# Reshaping a nanobody against a Bradyrhizobium DUF2934 protein

The target was a DUF2934 domain-containing protein from Bradyrhizobium: MQSAFIDHLSGLRRLEHQLRLARRAAALITDQATAKRLEEFAGEISLRVCRLKLESLEHETRRRAYELWERAARPHGRDAEFWLRAEREVVDQAKLGSCGG

The starting nanobody, numbered sequentially along its chain, was: QVQLQESGGGLVQAGGSLRLSCAASGGTSSIKSMAWFRQAPGKAREFAAGIRLTGGITDYEDSVKGRFTISRDNAKNTMYLQMNSLKPEDTAVYYCAASPIGLIRYIGNENLKDYWGKGTQVTVSS

Predicted structure:
């Protein structure tokens, strides 16, 4: 569980690095058509980064809901309660970069 | 892409009821959660109620809990907000929102491109 989450974060960091490189290259290119294609490519990477960040929040929420449920001695019929508690914790604590900007 | 249309707003006396509708169209298969937000005059827009489409989990802002009920008709791609025991402080423009993630409280976050309706006015007179 922790190892899979660390691998997910590594993939995210690789894409963020690629995004920084693509943006830097676009800023250095003097040919406007080429620079625009690089900016479009960077935009595509940015969307993938955003999607991975959103998937990370959903995975963390599921993991946290399971932890809360286990600590409560695995009660039946309270799934919504544990999900909502986990969601609020994860969303309140999340630090995300911009997904669209 | 996804388009949201609210209806059902209007003028009602305190203690009365209204039912808001939000019809979704376009690429609606990508929607995983929906919510109602409201914005009172001179105030920031705030969460009122939300629903996670998988499992039907609902959440409410404390000031509306017990009075408002959110629901959805999957066949019609329409979300509803039943508002009972209305108070003058419920007066606001009510907005429908839809999100591609299943986290109700993340709807409206600046890092997310959610879909929003144009809003419907609800006015509760004393």
């Amino acid at each position: 569980m922790q190892s899979a989450f660390i691998d997910h974060l590594s993939g995210l960091r690789r894409l963020e690095h690629q995004l920084r490189l693509a943006r830097r290259a676009a800023a250095l290119i003097t040919d406007q058509a080429t620079a625009k294609r690089l900016e479009e490519f960077a935009g595509e990477i940015s969307l993938r980064v955003c999607r991975l960040k959103l998937e990370s929040l959903e995975h963390e929420t599921r993991r946290r809901a399971y932890e809360l449920w286990e600590r409560a001695a695995r009660p039946h019929g309270r799934d919504a309660e544990f999900w909502l508690r986990a969601e609020r914790e994860v969303v309140d604590q999340a630090k995300l970069g911009s997904c669209g900007g | 892409q996804v388009q949201l249309q609210e209806s059902g707003g209007g003028l009602v006396q305190a203690g009365g009821s209204l039912r808001l509708s939000c019809a979704a169209s376009g690429g609606t298969s990508s929607i995983k959660s929906m919510a109602w937000f409201r914005q009172a005059p001179g105030k920031a827009r705030e969460f009122a109620a939300g629903i996670r489409l998988t499992g039907g989990i609902t959440d409410y802002e404390d000031s509306v809990k017990g009075r408002f009920t959110i629901s959805r008709d999957n066949a019609k791609n329409t979300m509803y907000l039943q508002m009972n025991s209305l108070k003058p402080e419920d007066t606001a423009v009510y907005y429908c929102a839809a999100s591609p993630i299943g986290l109700i409280r993340y709807i409206g976050n600046e890092n997310l491109k959610d879909y929003w309706g144009k809003g419907t006015q609800v006015t509760v007179s004393s």

All structures and effects on binding described here were computed, and none was measured.

## CDR3 and the target's Glu87

The first mutant had phenylalanine in place of Leu103, tyrosine in place of Ile104 and proline in place of Arg105, all in CDR3. Predicted binding was sharply reduced, and no reliable pose emerged. Leu103 had rested against the target's Leu57, Glu58, Thr61 and Glu87, while the backbone at 104 and 105 hydrogen-bonded to Glu87. Proline lacks an amide hydrogen to donate, which may have contributed.

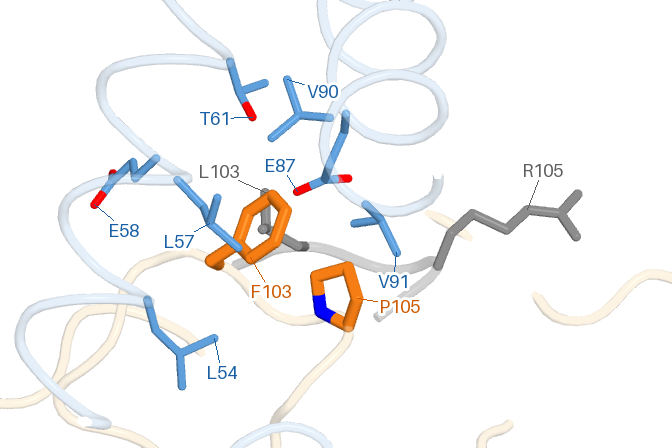
Phe103 and Pro105 near the target's Leu57, Glu58, Thr61 and Glu87, with old side chains gray, new ones orange and target residues blue. In every panel, a dashed line is a polar contact in that particular model; the text goes by what most predictions agree on, which may be fewer bonds.

With alanine in place of Arg52 in CDR2, phenylalanine in place of Leu103 and leucine in place of Lys113 in CDR3, predicted binding was essentially unchanged. Phe103 reached further, adding the target's Leu54, Trp83 and Val91. However, Ala52 gave up arginine's contact with the target's Trp83, and the backbone bonds to Glu87 disappeared, so gains and losses may have cancelled. Position 113 stayed clear of the target.

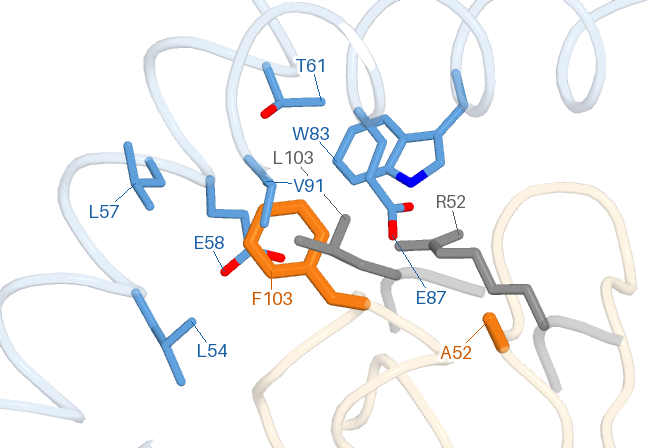
Phe103 and Ala52 with the target's Leu54, Leu57, Trp83 and Val91.

Leucine in place of Ile57 in CDR2, with isoleucine in place of both Leu103 and Leu112 in CDR3, was predicted to destabilize the complex greatly. Ile57 had lain against the target's Ala80, Trp83 and Leu84, and Leu112 against its Leu54. These swaps only moved side-chain branches, so shape may have mattered, but no dependable pose was available to show how.

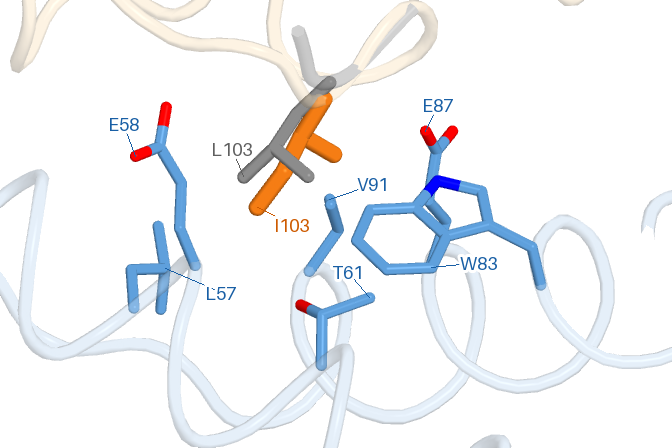
Ile103 with the target's Leu57, Glu58, Thr61 and Glu87.

Tyrosine in place of Leu103, alone, made a poorer predicted binder. It hydrogen-bonded to the target's backbone at Leu54 and Glu58, but the binder's own backbone bonds, from Gly102 to Glu58 and from 104 and 105 to Glu87, were lost. Accommodating the polar ring seemingly cost more than it returned.

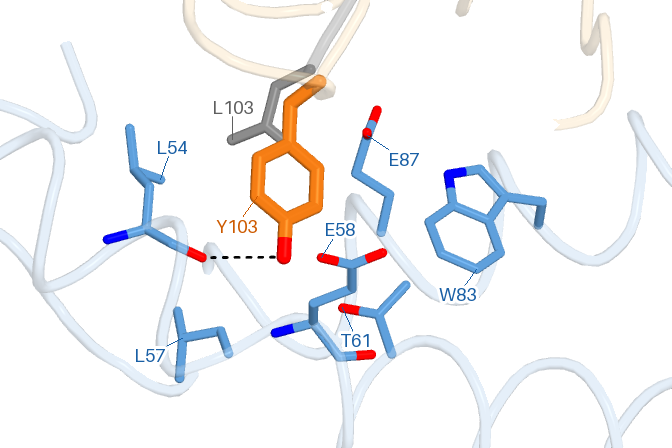
Tyr103 near the target's Leu54, Glu58 and Glu87, with the old binder laid onto the new pose.

Predicted affinity fell steeply with proline in place of both Leu103 and Ile104 and asparagine in place of Tyr106, and the binder could not be placed reliably. Tyr106, also in CDR3, had covered the target's Leu54, Leu57, Val91 and Leu96. Asparagine is a poor match for such greasy surroundings, and the prolines probably distorted the backbone facing Glu87.

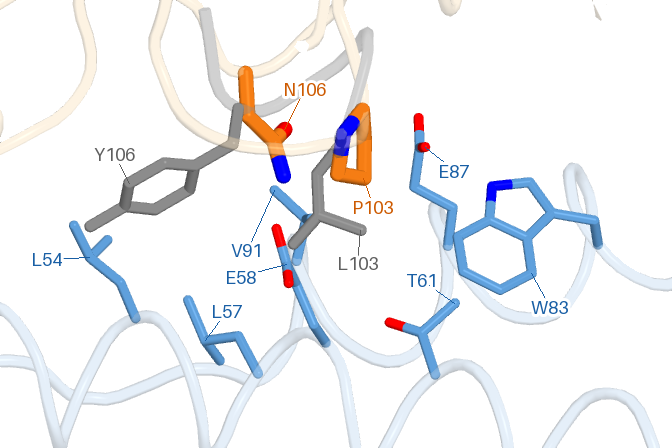
Pro103 and Asn106, laid onto the earlier pose, near the target's Leu54, Leu57, Glu87 and Val91.

The next mutant combined leucine in place of Thr58 and asparagine in place of Asp59, both in CDR2, with tyrosine in place of Leu103. Predicted binding was reduced. Leu58, like threonine, only grazed the target, and neutral Asn59 lost aspartate's salt bridge to the target's Arg88. Tyr103 again formed hydrogen bonds, now including one to the target's Thr61, and again the loop's backbone bonds to Glu58 and Glu87 vanished.

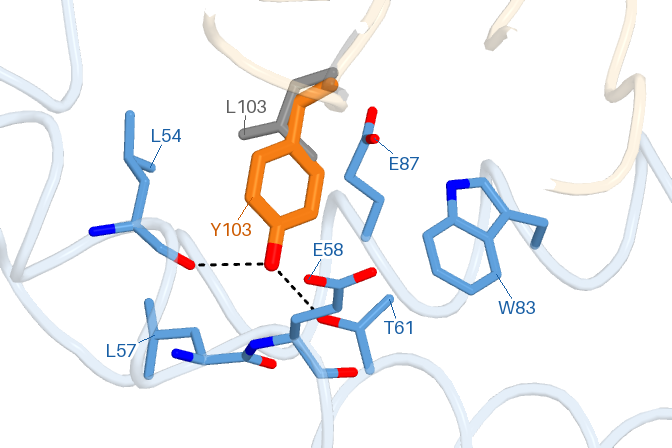
Tyr103 near the target's Leu54, Leu57, Glu58 and Thr61, with the old binder laid onto the new pose.

## Binder position 106 and the CDR2 flank

Threonine in place of Tyr106 left predicted affinity about level. The smaller residue still touched the target's Leu54 and Val91 but no longer reached Leu57 or Leu96, suggesting that a ring was dispensable here.

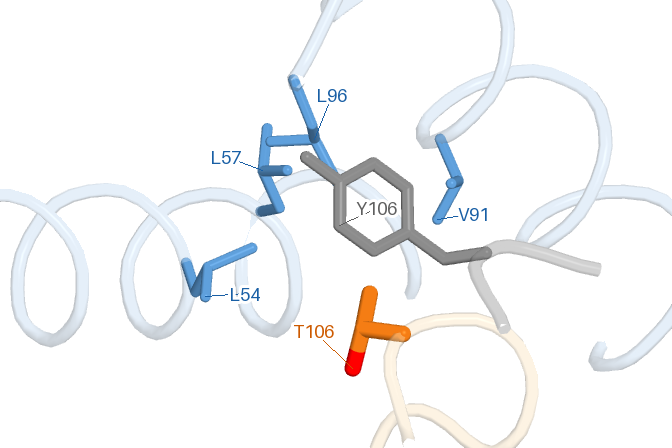
Thr106 with the target's Leu54, Leu57, Val91 and Leu96.

Leucine in place of each of Asp59, Ile104 and Tyr106 gave a far poorer predicted binder with no trustworthy pose. Leucine could not preserve Asp59's salt bridge to the target's Arg88, although the blame could not be assigned to any single substitution.

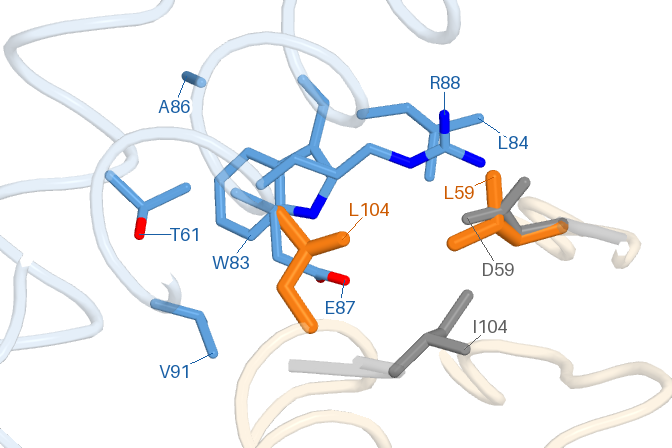
Leu59 and Leu104, laid onto the earlier pose, near the target's Leu84, Glu87 and Arg88.

Glutamate in place of Thr54 in CDR2, valine in place of Ile104 and phenylalanine in place of Tyr106 were together predicted to stabilize the complex. Where threonine had made no lasting contact, the binder's Glu54 formed a salt bridge with the target's Arg62. Val104 kept the backbone bond to the target's Glu87 and added contact with Leu84, while Phe106 retained Leu54 and Leu96. Either the charge pairing or the new nonpolar contact could have helped. This mutant became the running best, replacing the starting design.

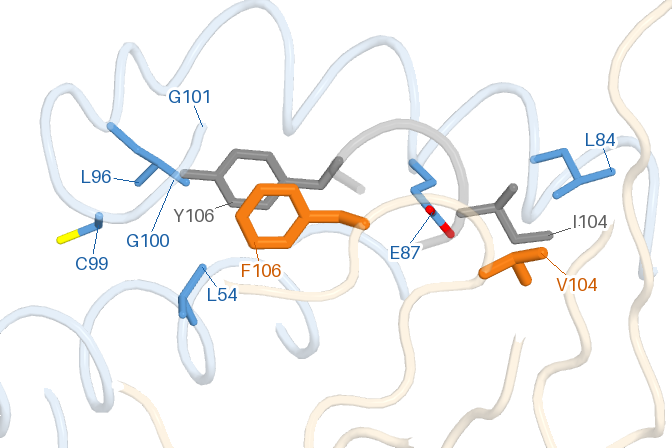
Phe106 and Val104 with the target's Leu54, Leu84, Glu87 and Leu96.

Predicted binding was severely reduced by lysine in place of Ile101, glutamate in place of Leu112 and tryptophan in place of Lys113, all in CDR3. No credible pose remained. Both Ile101 and Leu112 had touched the target's Leu54, and charged side chains were probably ill suited to covering it.

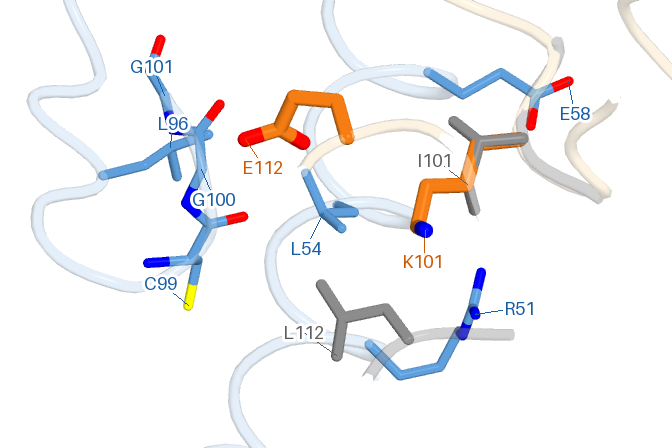
Glu112 and Lys101, laid onto the earlier pose, near the target's Arg51, Leu54 and Glu58.

Leucine in place of Arg52, phenylalanine in place of Ile57 and alanine in place of Leu103 lowered predicted affinity. Arg52's salt bridge to the target's Glu58 and its contact with Trp83 both went. Of their former target partners, Phe57 kept only Leu84 and Ala103 only Glu87. The interface had thinned at every substituted position, which plausibly explained the decline.

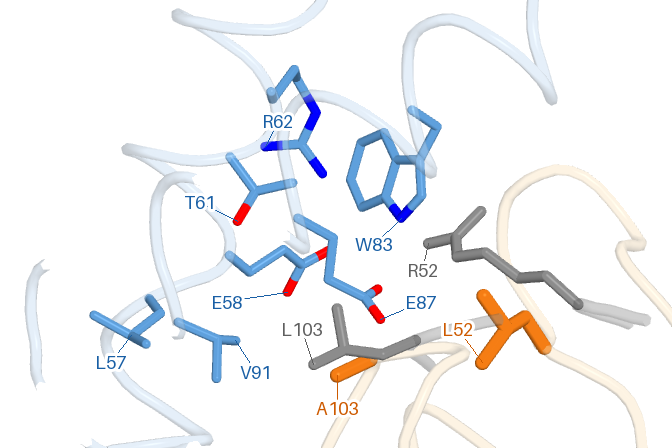
Ala103 and Leu52 with the target's Leu57, Glu58, Thr61 and Trp83.

## The flanks of CDR3 and the target's Arg51, Glu55 and tail

With arginine in place of Asn111 in CDR3, predicted binding was improved. Asparagine had only brushed the target's Leu47, whereas Arg111 made a backbone hydrogen bond with the target's Arg51. The binder's Arg105 also gained a salt bridge to the target's Asp92, though Arg52 lost its bridge to Glu58. Since Arg111 formed no salt bridge itself, the benefit may have come from reseating the loop. It was carried forward into the running best.

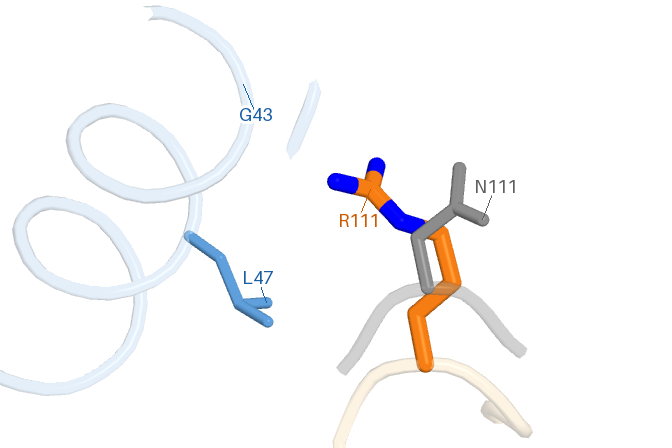
Arg111 near the target's Gly43 and Leu47.

Methionine in place of Lys113 was predicted to destabilize the complex severely, leaving the pose uncertain. The contacts did not explain this: Lys113 had no persistent target partner, and leucine had been tolerated there in an earlier combination.

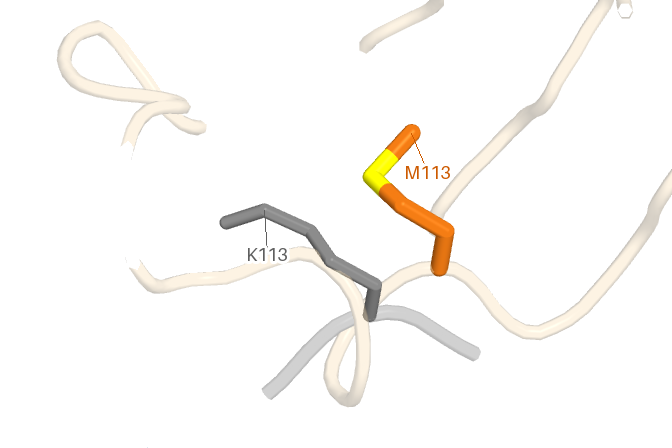
Met113, with no target residue close enough to be drawn.

Predicted affinity fell with arginine in place of Asn109 in CDR3. Asparagine had skimmed the target's Cys99, but arginine found no stable partner. Meanwhile, the binder's Leu103 lost contact with the target's Leu54 and Thr61, hinting at an unhelpful shift of the loop.

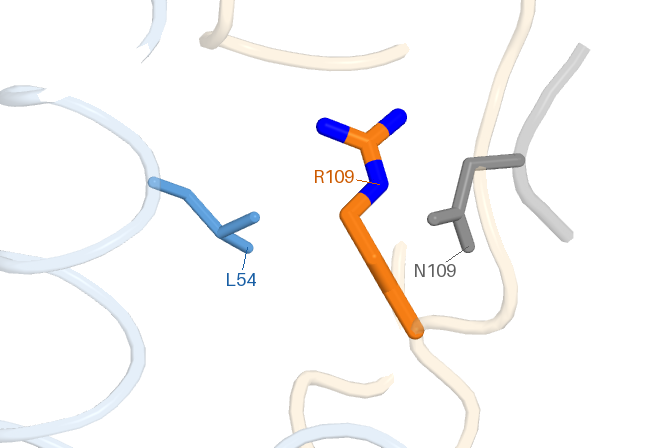
Arg109 and the target's Leu54, with the old binder laid onto the new pose.

A mutant with valine in place of Ile57, asparagine in place of Leu103 and serine in place of Asp114 was a much poorer predicted binder, without a convincing pose. It shortened one nonpolar contact residue, made another polar, and removed the CDR3 charge that had paired with the target's Arg51. Any of these could have contributed.

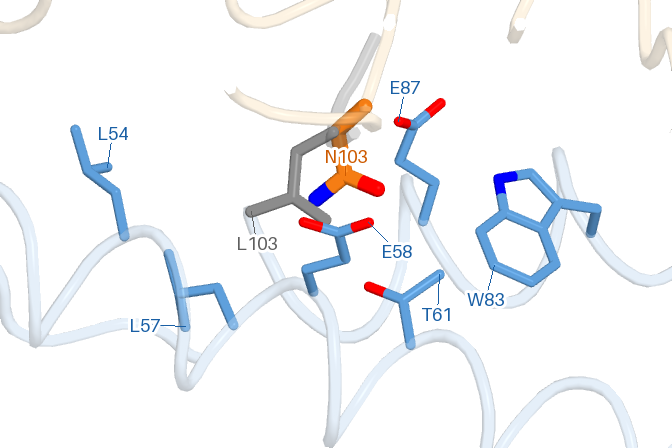
Asn103 with the target's Leu54, Glu58, Thr61 and Glu87.

Arginine in place of Pro100 in CDR3 left predicted binding much as it was. Proline had scarcely reached the target's Glu58, while arginine formed a salt bridge with Glu55. Around the target's Glu58, the binder's Arg52 regained its bridge, but Lys32, Gly102 and Leu103 lost contact, apparently an even trade.

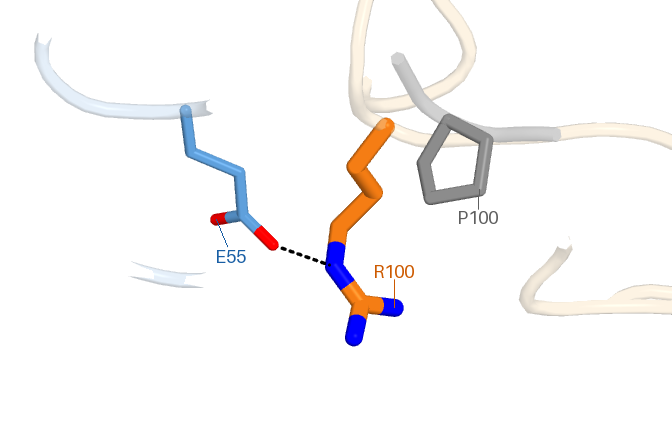
Arg100 beside the target's Glu55.

Predicted affinity rose when arginine in place of Pro100 was joined by lysine in place of Gly108 and arginine in place of Asn109. Arg100 again paired with the target's Glu55, and Arg109 now hydrogen-bonded to the backbone of Gly97 and Cys99 in the target's tail. Lys108, like glycine, made no lasting contact. Neither arginine had helped alone, so the gain seemed to depend on the combination, perhaps through a changed loop shape. All three substitutions entered the running best.

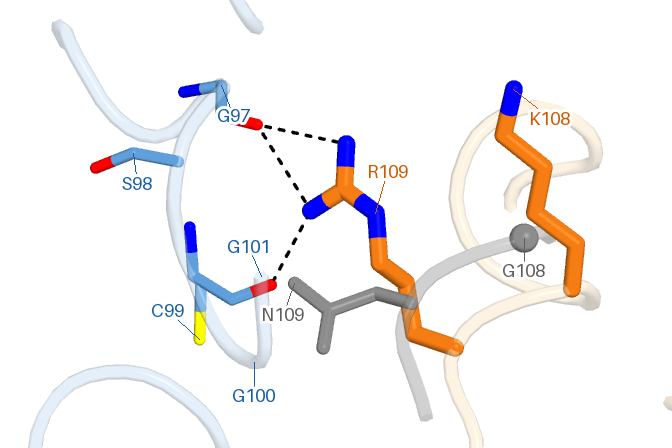
Arg109 and Lys108 with the target's tail from Gly97 to Gly101.

Leucine in place of Arg105, isoleucine in place of Phe106 and glycine in place of Lys113 made a far poorer predicted binder. Leu105 kept the backbone bond to the target's Glu87 but forfeited the Asp92 salt bridge, and Ile106 no longer reached the target's Gly97. Gly113 lost lysine's faint touch on the target's Arg51 and may have loosened the loop.

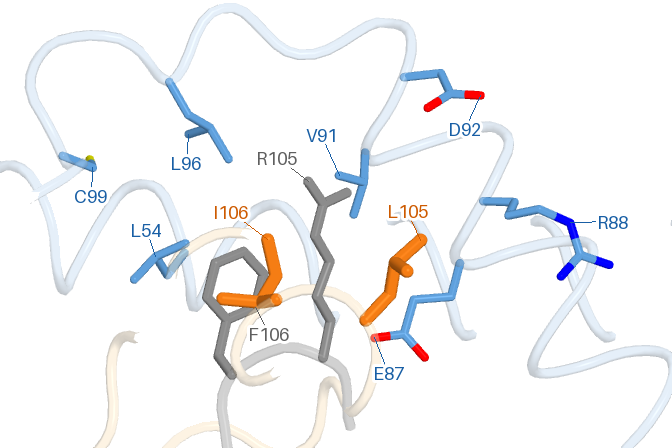
Ile106 and Leu105 with the target's Leu54, Glu87, Val91 and Asp92.

Methionine in place of Arg52, glutamate in place of Leu112 and glutamine in place of Asp114 reduced predicted binding. Met52 lost the target's Glu58 and Trp83. Glu112 touched the target's Leu54, abandoning leucine's contacts with Arg51, Cys99 and Gly100. Gln114 exchanged the salt bridge to the target's Arg51 for a hydrogen bond to Glu55, probably too little compensation.

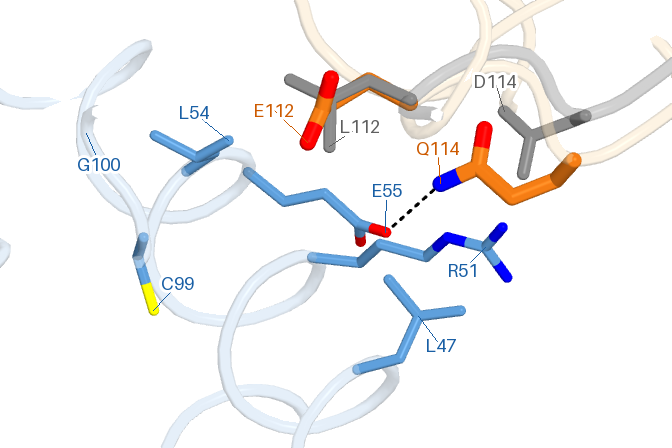
Glu112 and Gln114 with the target's Arg51, Leu54, Glu55 and Cys99.

## The whole interface

The best design overall carried Glu54, Arg100, Val104, Phe106, Lys108, Arg109 and Arg111. It was a far better predicted binder than the starting nanobody, with a confidently modelled interface.

Its sequence was: QVQLQESGGGLVQAGGSLRLSCAASGGTSSIKSMAWFRQAPGKAREFAAGIRLEGGITDYEDSVKGRFTISRDNAKNTMYLQMNSLKPEDTAVYYCAASRIGLVRFIKRERLKDYWGKGTQVTVSS

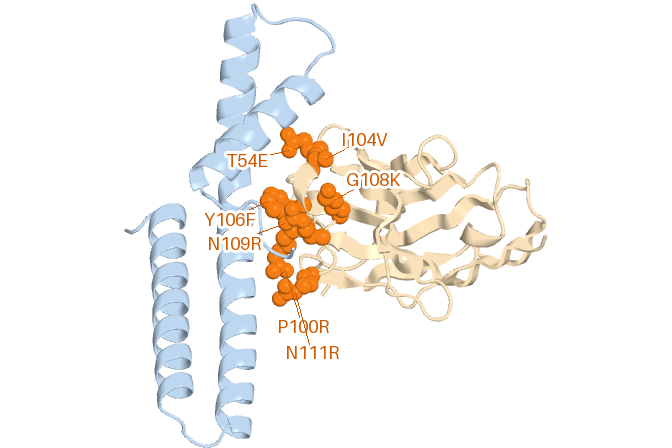
The final complex, with the target pale blue, the binder pale orange and side chains that differ from the start as orange spheres.

## What this target wants

The predictions favored a CDR3 with nonpolar side chains against the target's helices: Ile101 by the target's Leu54, Leu103 by Leu57 and Thr61, Val104 by Leu84, and Phe106 by Leu54 and Val91. Position 106 also tolerated threonine. The backbone at 104 and 105 bonded to the target's Glu87 in every running best. In CDR2, Ile57 covered the target's Ala80, Trp83 and Leu84.

Around that core, the models favored complementary charges, pairing the binder's Arg52 with the target's Glu58, Glu54 with Arg62, Arg100 with Glu55, Arg105 with Asp92, and Asp114 with Arg51. Arg109 and Leu112 engaged the target's tail, though Arg109 helped only in combination. Arginine at 111 was the only substitution to improve predicted binding on its own.

The predictions argued against tyrosine at 103 and, unexpectedly, methionine at 113. Evidence from combined substitutions also discouraged prolines at 103 to 105, small or polar residues at 103, lysine at 101, glutamate at 112, and removing the charges at 105 and 114.